The binder covers a surface of the Cereibacter head decoration protein where strands, loops and short helical stretches meet, offering a largely nonpolar patch bordered by charged side chains. The outcomes here come from scoring predicted structures, so neither the complexes nor their binding have been measured.

Target sequence: MAPLIKPPSLGDLVKYELEPNFTRETVTLRAGTAYPLGAVLGLVATGPDAGRFAFAADEAETGETAAAAVLLEPVDATEGERRGTVLRRGPAILSRAELVFDPSLGDESQRAGRIAELTDLGLVVRETA

Starting binder: SEEEEEIERRLRELLREMARELEELGESEEDEERFREVWRRYEREFRELLREREEARRRRRRS

Predicted complex (target, then binder):
Amino acid sequence: MAPLIKPPSLGDLVKYELEPNFTRETVTLRAGTAYPLGAVLGLVATGPDAGRFAFAADEAETGETAAAAVLLEPVDATEGERRGTVLRRGPAILSRAELVFDPSLGDESQRAGRIAELTDLGLVVRETA
Amino acid sequence: SEEEEEIERRLRELLREMARELEELGESEEDEERFREVWRRYEREFRELLREREEARRRRRRS
């Protein structure tokens, strides 16, 4: 059997967080996907899932293209929508290496754009954090 | 209340100011020292605003 690889932990992702009562929210994740800890999420703007969160994607007719939150626990929503705890705003410092992006964000420029959007929320992303 | 709305506006502005200052820094040794200085300043300002927010919420409950 292959050795187990250590799964990501919240402490690996979040290096500093000023006040969880201010920075965190519980949200609903759109059904159909398993979301890992560190998932970069966008807000669904239109359609039957408006108000839910899903992976921030390159192009989405339902509007979830800008980064709006980072998931703080794994959430398996493959068979139905599920609630999860997210960072909605800073002040916080996040590890760049622990962020997980939707596969549609295939190049670094697209990912950097989402990181800039997280920074605008006060979620400071560091390479060495 | 009008007081709480003003504090919320100031919190949003403070997040943007922090982001702008930190965005300009790299990750060199000199930039790390500057980063910590900037971060500590914003941390103090944030904690003060959050205290004001809690006080404003207590005042509203009495009215």

The binder is a pair of helices joined by a loop. Its first helix lies across target F22, R89 to P91, and T119 to V124. Its loop meets target R126 to T128, and its second helix runs over target I93, Y16, L18 and F22. Each variant is compared with the current lead, initially the starting binder, and all mutations are in the binder.

## Variant 1: E23D, E27D, E43D

Three glutamates are shortened. E23 lies against target T119, near the like-charged D120. E27 forms a salt bridge with target R126 and hydrogen bonds to E127 and T128, while E43 hydrogen bonds to target Y16 and touches L18.

Computed binding goes down. D43 keeps its contacts, D23 only grazes target T119, and D27 has no lasting partner. Lost reach at position 27 is a plausible cause, though the mutations are not separated.

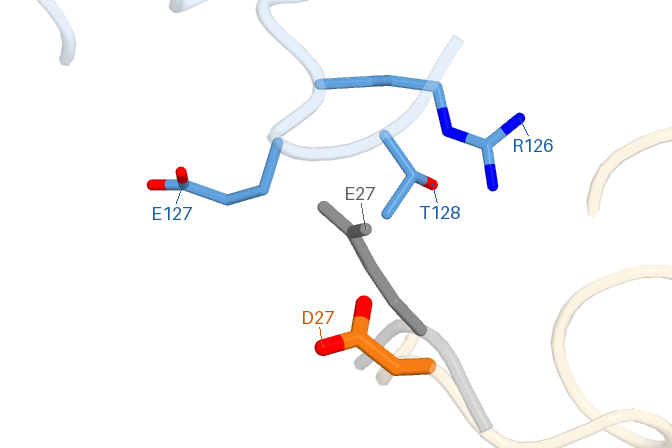
E27D beside target R126, E127 and T128, with the old side chain gray, the new one orange and target residues blue. Throughout, dashed lines are the polar contacts of just the one model drawn; some don't hold up in repeat predictions, and the text doesn't count them.

## Variant 2: E27V

Loop residue E27 changes alone. It pairs with target R126 and hydrogen bonds to the backbone of E127 and to T128.

The result is a large predicted loss, and the binder can no longer be placed reliably. Valine's side chain cannot hydrogen bond, which suggests that the glutamate anchors the loop to the target.

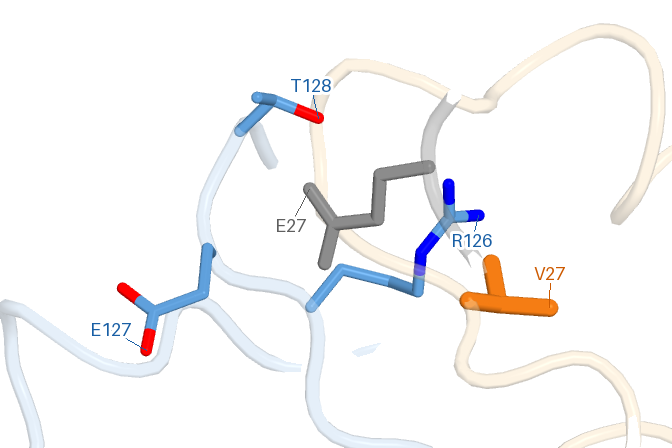
E27V near target R126, E127 and T128, with the variant laid onto the earlier design's pose.

## Variant 3: F35N

F35, in the second helix, rests against target I93, V124 and R126.

Predicted affinity is essentially unchanged. N35 hydrogen bonds to target R126, as does the backbone of binder L22, while binder E32 loses its salt bridge to that arginine. The new polar contacts may offset what is lost. The current lead keeps F35.

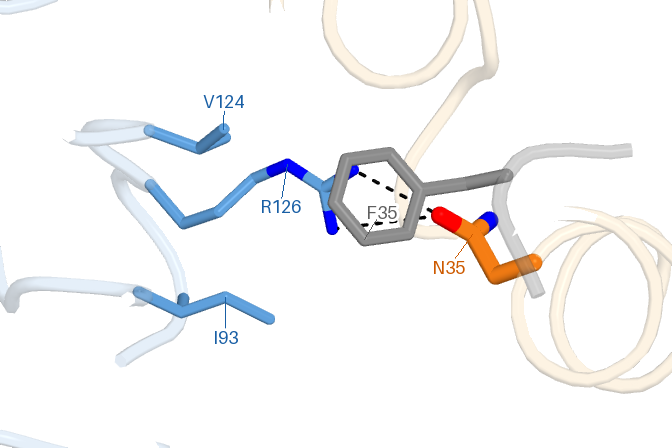
F35N with target I93, V124 and R126.

## Variant 4: E32A

E32, early in the second helix, forms a salt bridge with target R126.

The modelled interface deteriorates. The binder shifts, bringing A32 and F35 against target Y16, while binder L15 leaves target G90 and P91 and binder M18 leaves target G122. Since variant 3 loses the same bridge without harm, the displaced first helix may matter more than the bridge itself.

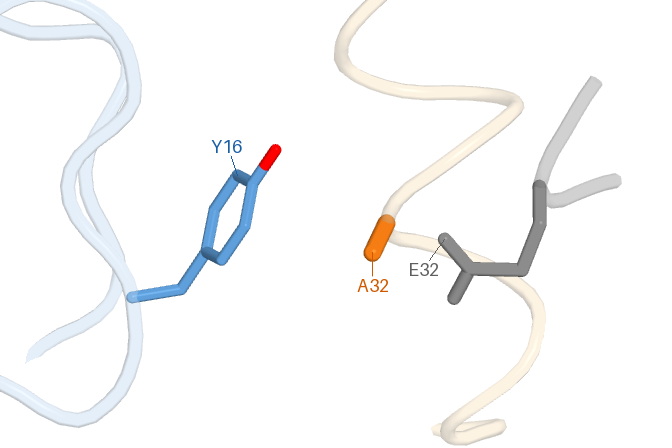
E32A beside target Y16, with the old binder laid onto the new pose.

## Variant 5: I7V, E23Q

Both positions are in the first helix. I7 makes no consistent target contact, and E23 touches target T119 close to the acidic D120.

This pair brings a predicted gain and becomes the current lead. Q23 hydrogen bonds to target T119, binder R53 reaches target F22, and V7 stays off the interface. Replacing a repelled charge with a neutral amide is the likelier explanation, although neither mutation is tested alone.

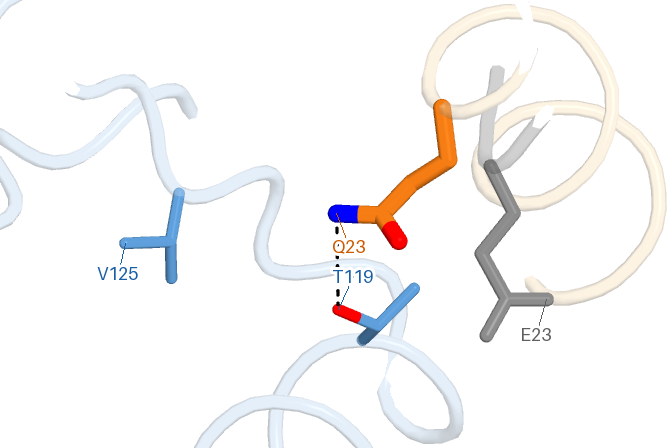
E23Q with target T119 and V125.

## Variant 6: G26P

G26 sits in the loop, just brushing target R126.

Computed binding goes up, and the proline is carried forward. P26 has no regular partner, but binder Q23 gains a hydrogen bond to the backbone of target V125, and binder E27 regains its salt bridge with target R126. Proline restricts the backbone, so it may hold the loop in a shape that suits its neighbours.

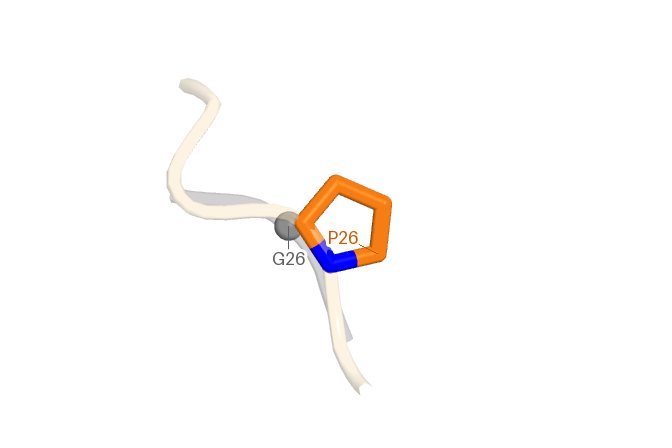
G26P, with no target residue close enough to be drawn.

## Variant 7: W39L

The bulky W39, in the second helix, spans target Y16, P91, A92 and I93.

Predicted affinity is higher, making this the current lead. L39 touches only target Y16. The salt bridge from binder E27 also disappears, as do the contacts of binder F35 with target V124 and binder F46 with target F22. These losses do not explain the improvement; perhaps the smaller side chain lets the helix sit more easily.

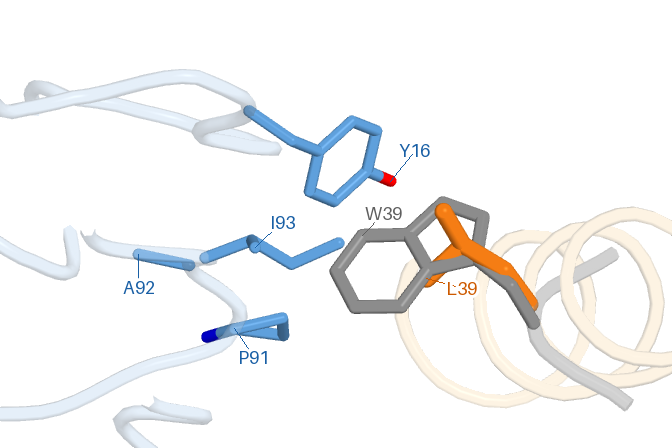
W39L with target Y16, P91, A92 and I93.

## Variant 8: E6R

The charge is reversed at E6, which lies early in the first helix, clear of the target.

The modelled interface is neither better nor worse, and E6 stays. R6 also finds no partner, so charge here probably matters little.

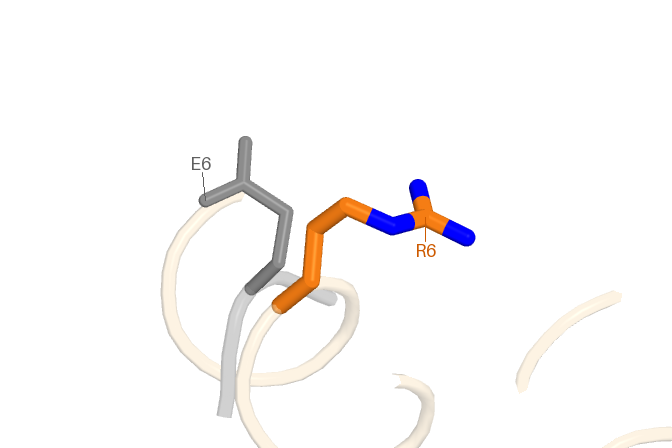
E6R, with no target residue within drawing distance.

## Variant 9: S28G

S28 follows E27 in the loop and has no persistent contact with the target.

Computed binding holds level, and the mutation is not adopted. G28 is likewise unengaged, suggesting that the serine side chain adds little.

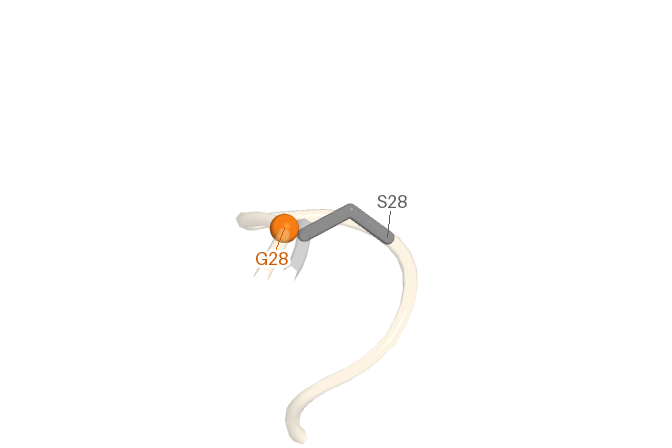
S28G, with no target residue near enough to show.

## Variant 10: R16K, A19G, R60A

In the first helix, R16 lies against target D120, and A19 against target T119 and G122. R60, near the binder's end, is away from the interface.

The modelled interface improves, and all three mutations enter the current lead. K16 keeps a positive charge by target D120, G19 skims target T119 and V124, and A60 stays clear. Binder Q23 settles against target T119. Removing the alanine methyl may let the helix approach more closely, but the credit cannot be assigned to one mutation.

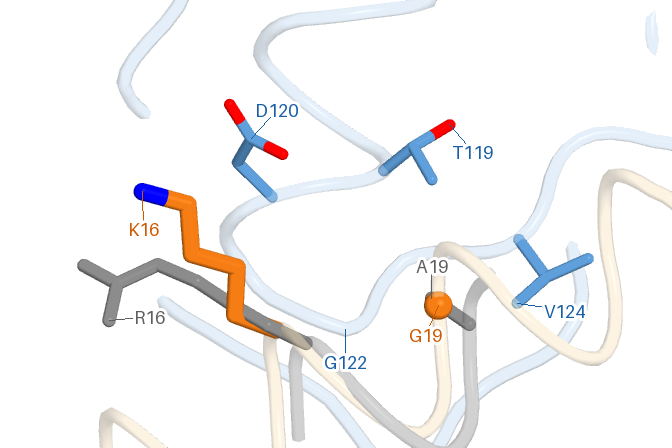
A19G and R16K with target T119, D120, G122 and V124.

## Variant 11: L15Q

L15, midway along the first helix, contacts target F22, R89, G90, P91 and G122.

There is no clear predicted gain or loss, so leucine remains. Q15 hydrogen bonds to the backbone of target G90 and touches L121 and G122. Accessible backbone in these loops apparently lets a polar side chain stand in for a nonpolar one.

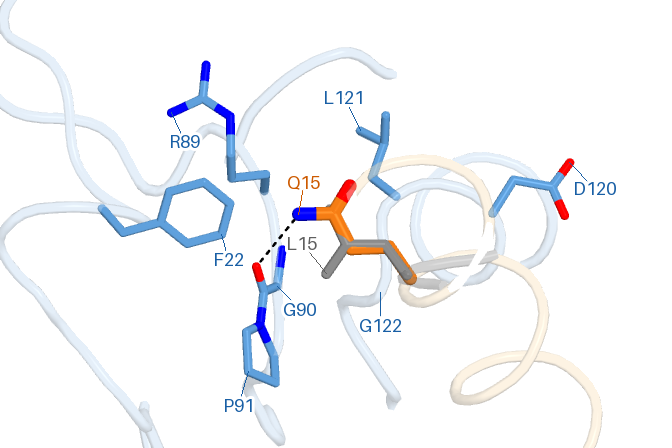
L15Q among target F22, R89, G90, P91, D120, L121 and G122.

## Variant 12: L22R, L39R, L50D

Three leucines become charged. Binder L22 rests on target V124, L39 on target Y16, and L50 on target E19 and F22.

Predicted affinity is far lower, with no trustworthy placement of the binder. Burying charges against nonpolar groups is probably costly, and D50 could also repel target E19. The share of each mutation is unknown.

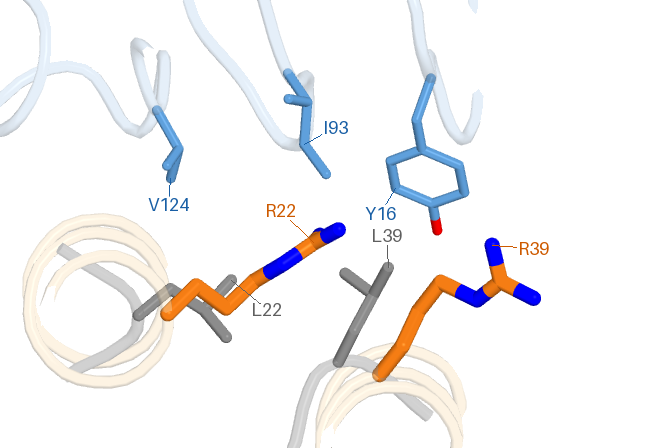
L22R and L39R with target Y16, I93 and V124.

## Variant 13: R20Y, E27S, E43Y

R20 lightly touches target T119 and D120. E27 lies along target R126 to T128, hydrogen bonding to E127 and T128, and E43 hydrogen bonds to target Y16 and contacts L18.

Computed binding goes down sharply. Y20 gains a hydrogen bond to target D120, but S27 only brushes target R126 and T128, and Y43 retains just target L18. Serine seems too short to replace the glutamate, in line with the earlier changes at position 27, though the tyrosines may contribute.

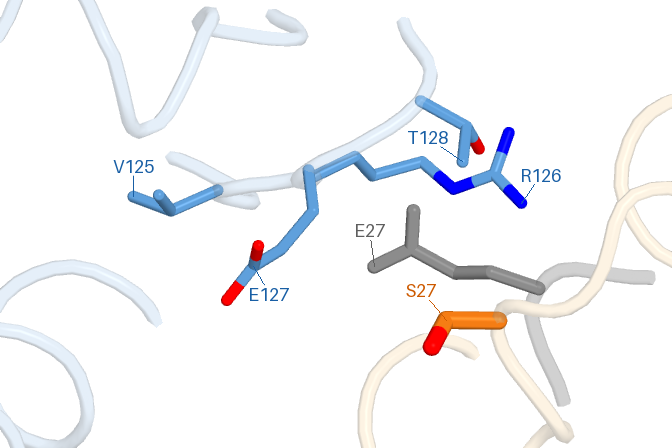
E27S beside target V125, R126, E127 and T128.

## Variant 14: E17R

E17 belongs to the first helix and does not engage the target.

Predicted affinity stays about where it was, and the current lead stands. R17 makes no contact either, which probably explains why the charge reversal is tolerated.

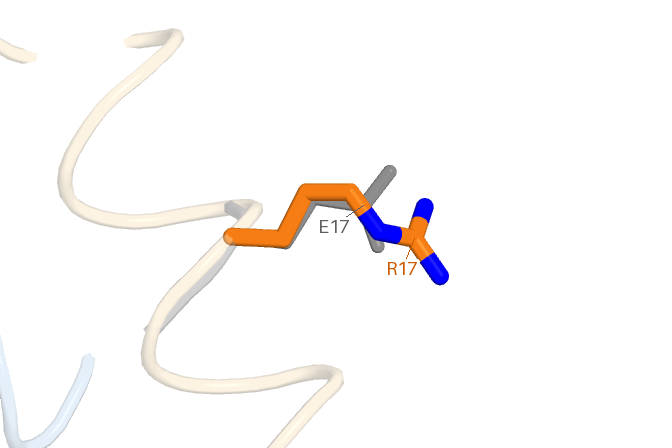
E17R, with no target residue close enough to appear.

## Variant 15: K16R, E32W, F46Y

Binder K16 touches target D120, E32 pairs with target R126, and F46 lies over target L18 and P91.

A large predicted loss follows. R16 and Y46 keep the same partners, while W32 leans on target R126 without a salt bridge. Bulk at position 32 or a hydroxyl against the nonpolar patch at position 46 could be responsible, but the contacts do not settle it.

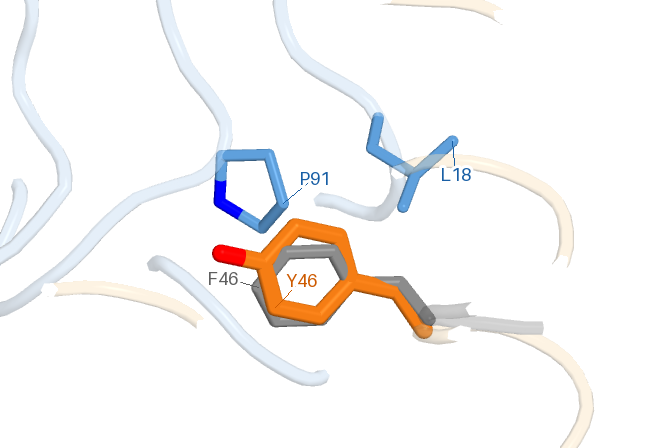
F46Y with target L18 and P91.

## Variant 16: K16R, M18S, E43I

Binder K16 contacts target D120, and binder M18 contacts target P91 and G122. E43 touches target L18 and hydrogen bonds to Y16.

Computed binding is much the same, and the current lead is retained. R16 stays by target D120, S18 loses contact, and I43 rests against target Y16. Binder L39 and L50 lose target Y16 and E19, respectively. These contacts appear dispensable in this combination, and K16R looks an unlikely sole cause of the drop in variant 15.

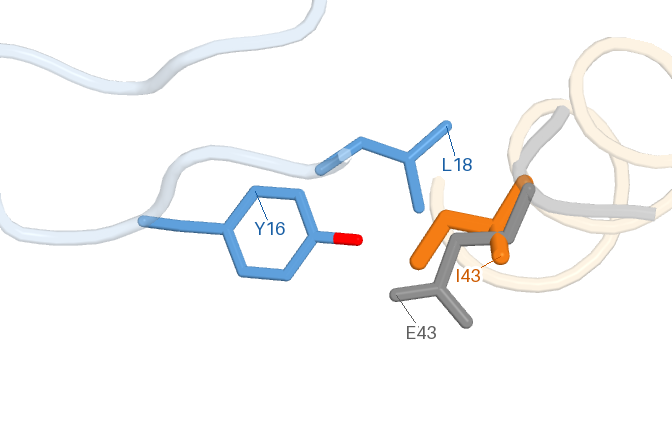
E43I with target Y16 and L18.

## What this target wants

The best design is variant 10, which carries I7V, R16K, A19G, E23Q, G26P, W39L and R60A. Its interface is modelled with confidence, and its predicted affinity is far higher than that of the starting binder.

Final binder: SEEEEEVERRLRELLKEMGRELQELPESEEDEERFREVLRRYEREFRELLREREEARRRARRS

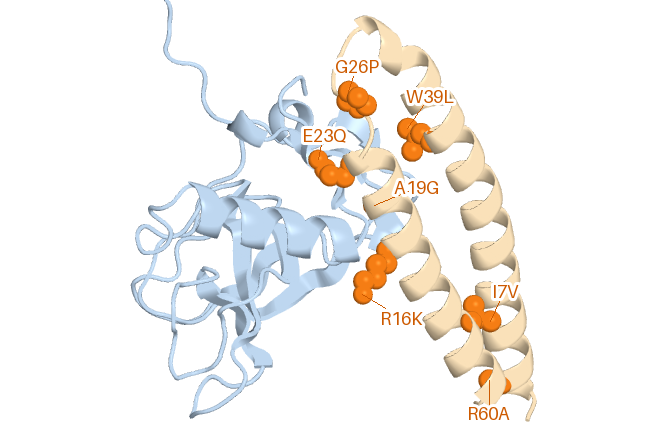
The whole final complex, with the target pale blue, the binder pale orange and side chains that differ from the start as orange spheres.

The predictions most clearly favor glutamate at binder position 27, long enough to hydrogen bond with target E127 and T128, with proline just before it. They also favor keeping binder E32 by target R126. Near target T119 and D120, the preferred combination is a neutral Q23, a small residue at 19 and a basic one at 16, although these come from grouped mutations.

Nonpolar contact is carried by binder L11, L15, L22, F35, L39, F46 and L50, covering target Y16, L18, F22, P91, I93 and V124. Leucine suits position 39 better than tryptophan. Positions 15 and 35 each accept an amide that finds a hydrogen bond, while 18 and 43 tolerate change in at least one combination. Positions 6, 17 and 28 appear to matter little.

The models argue against shortening or removing the acid at 27, placing alanine at 32, combining W32 with Y46, and charging positions 22, 39 and 50 together.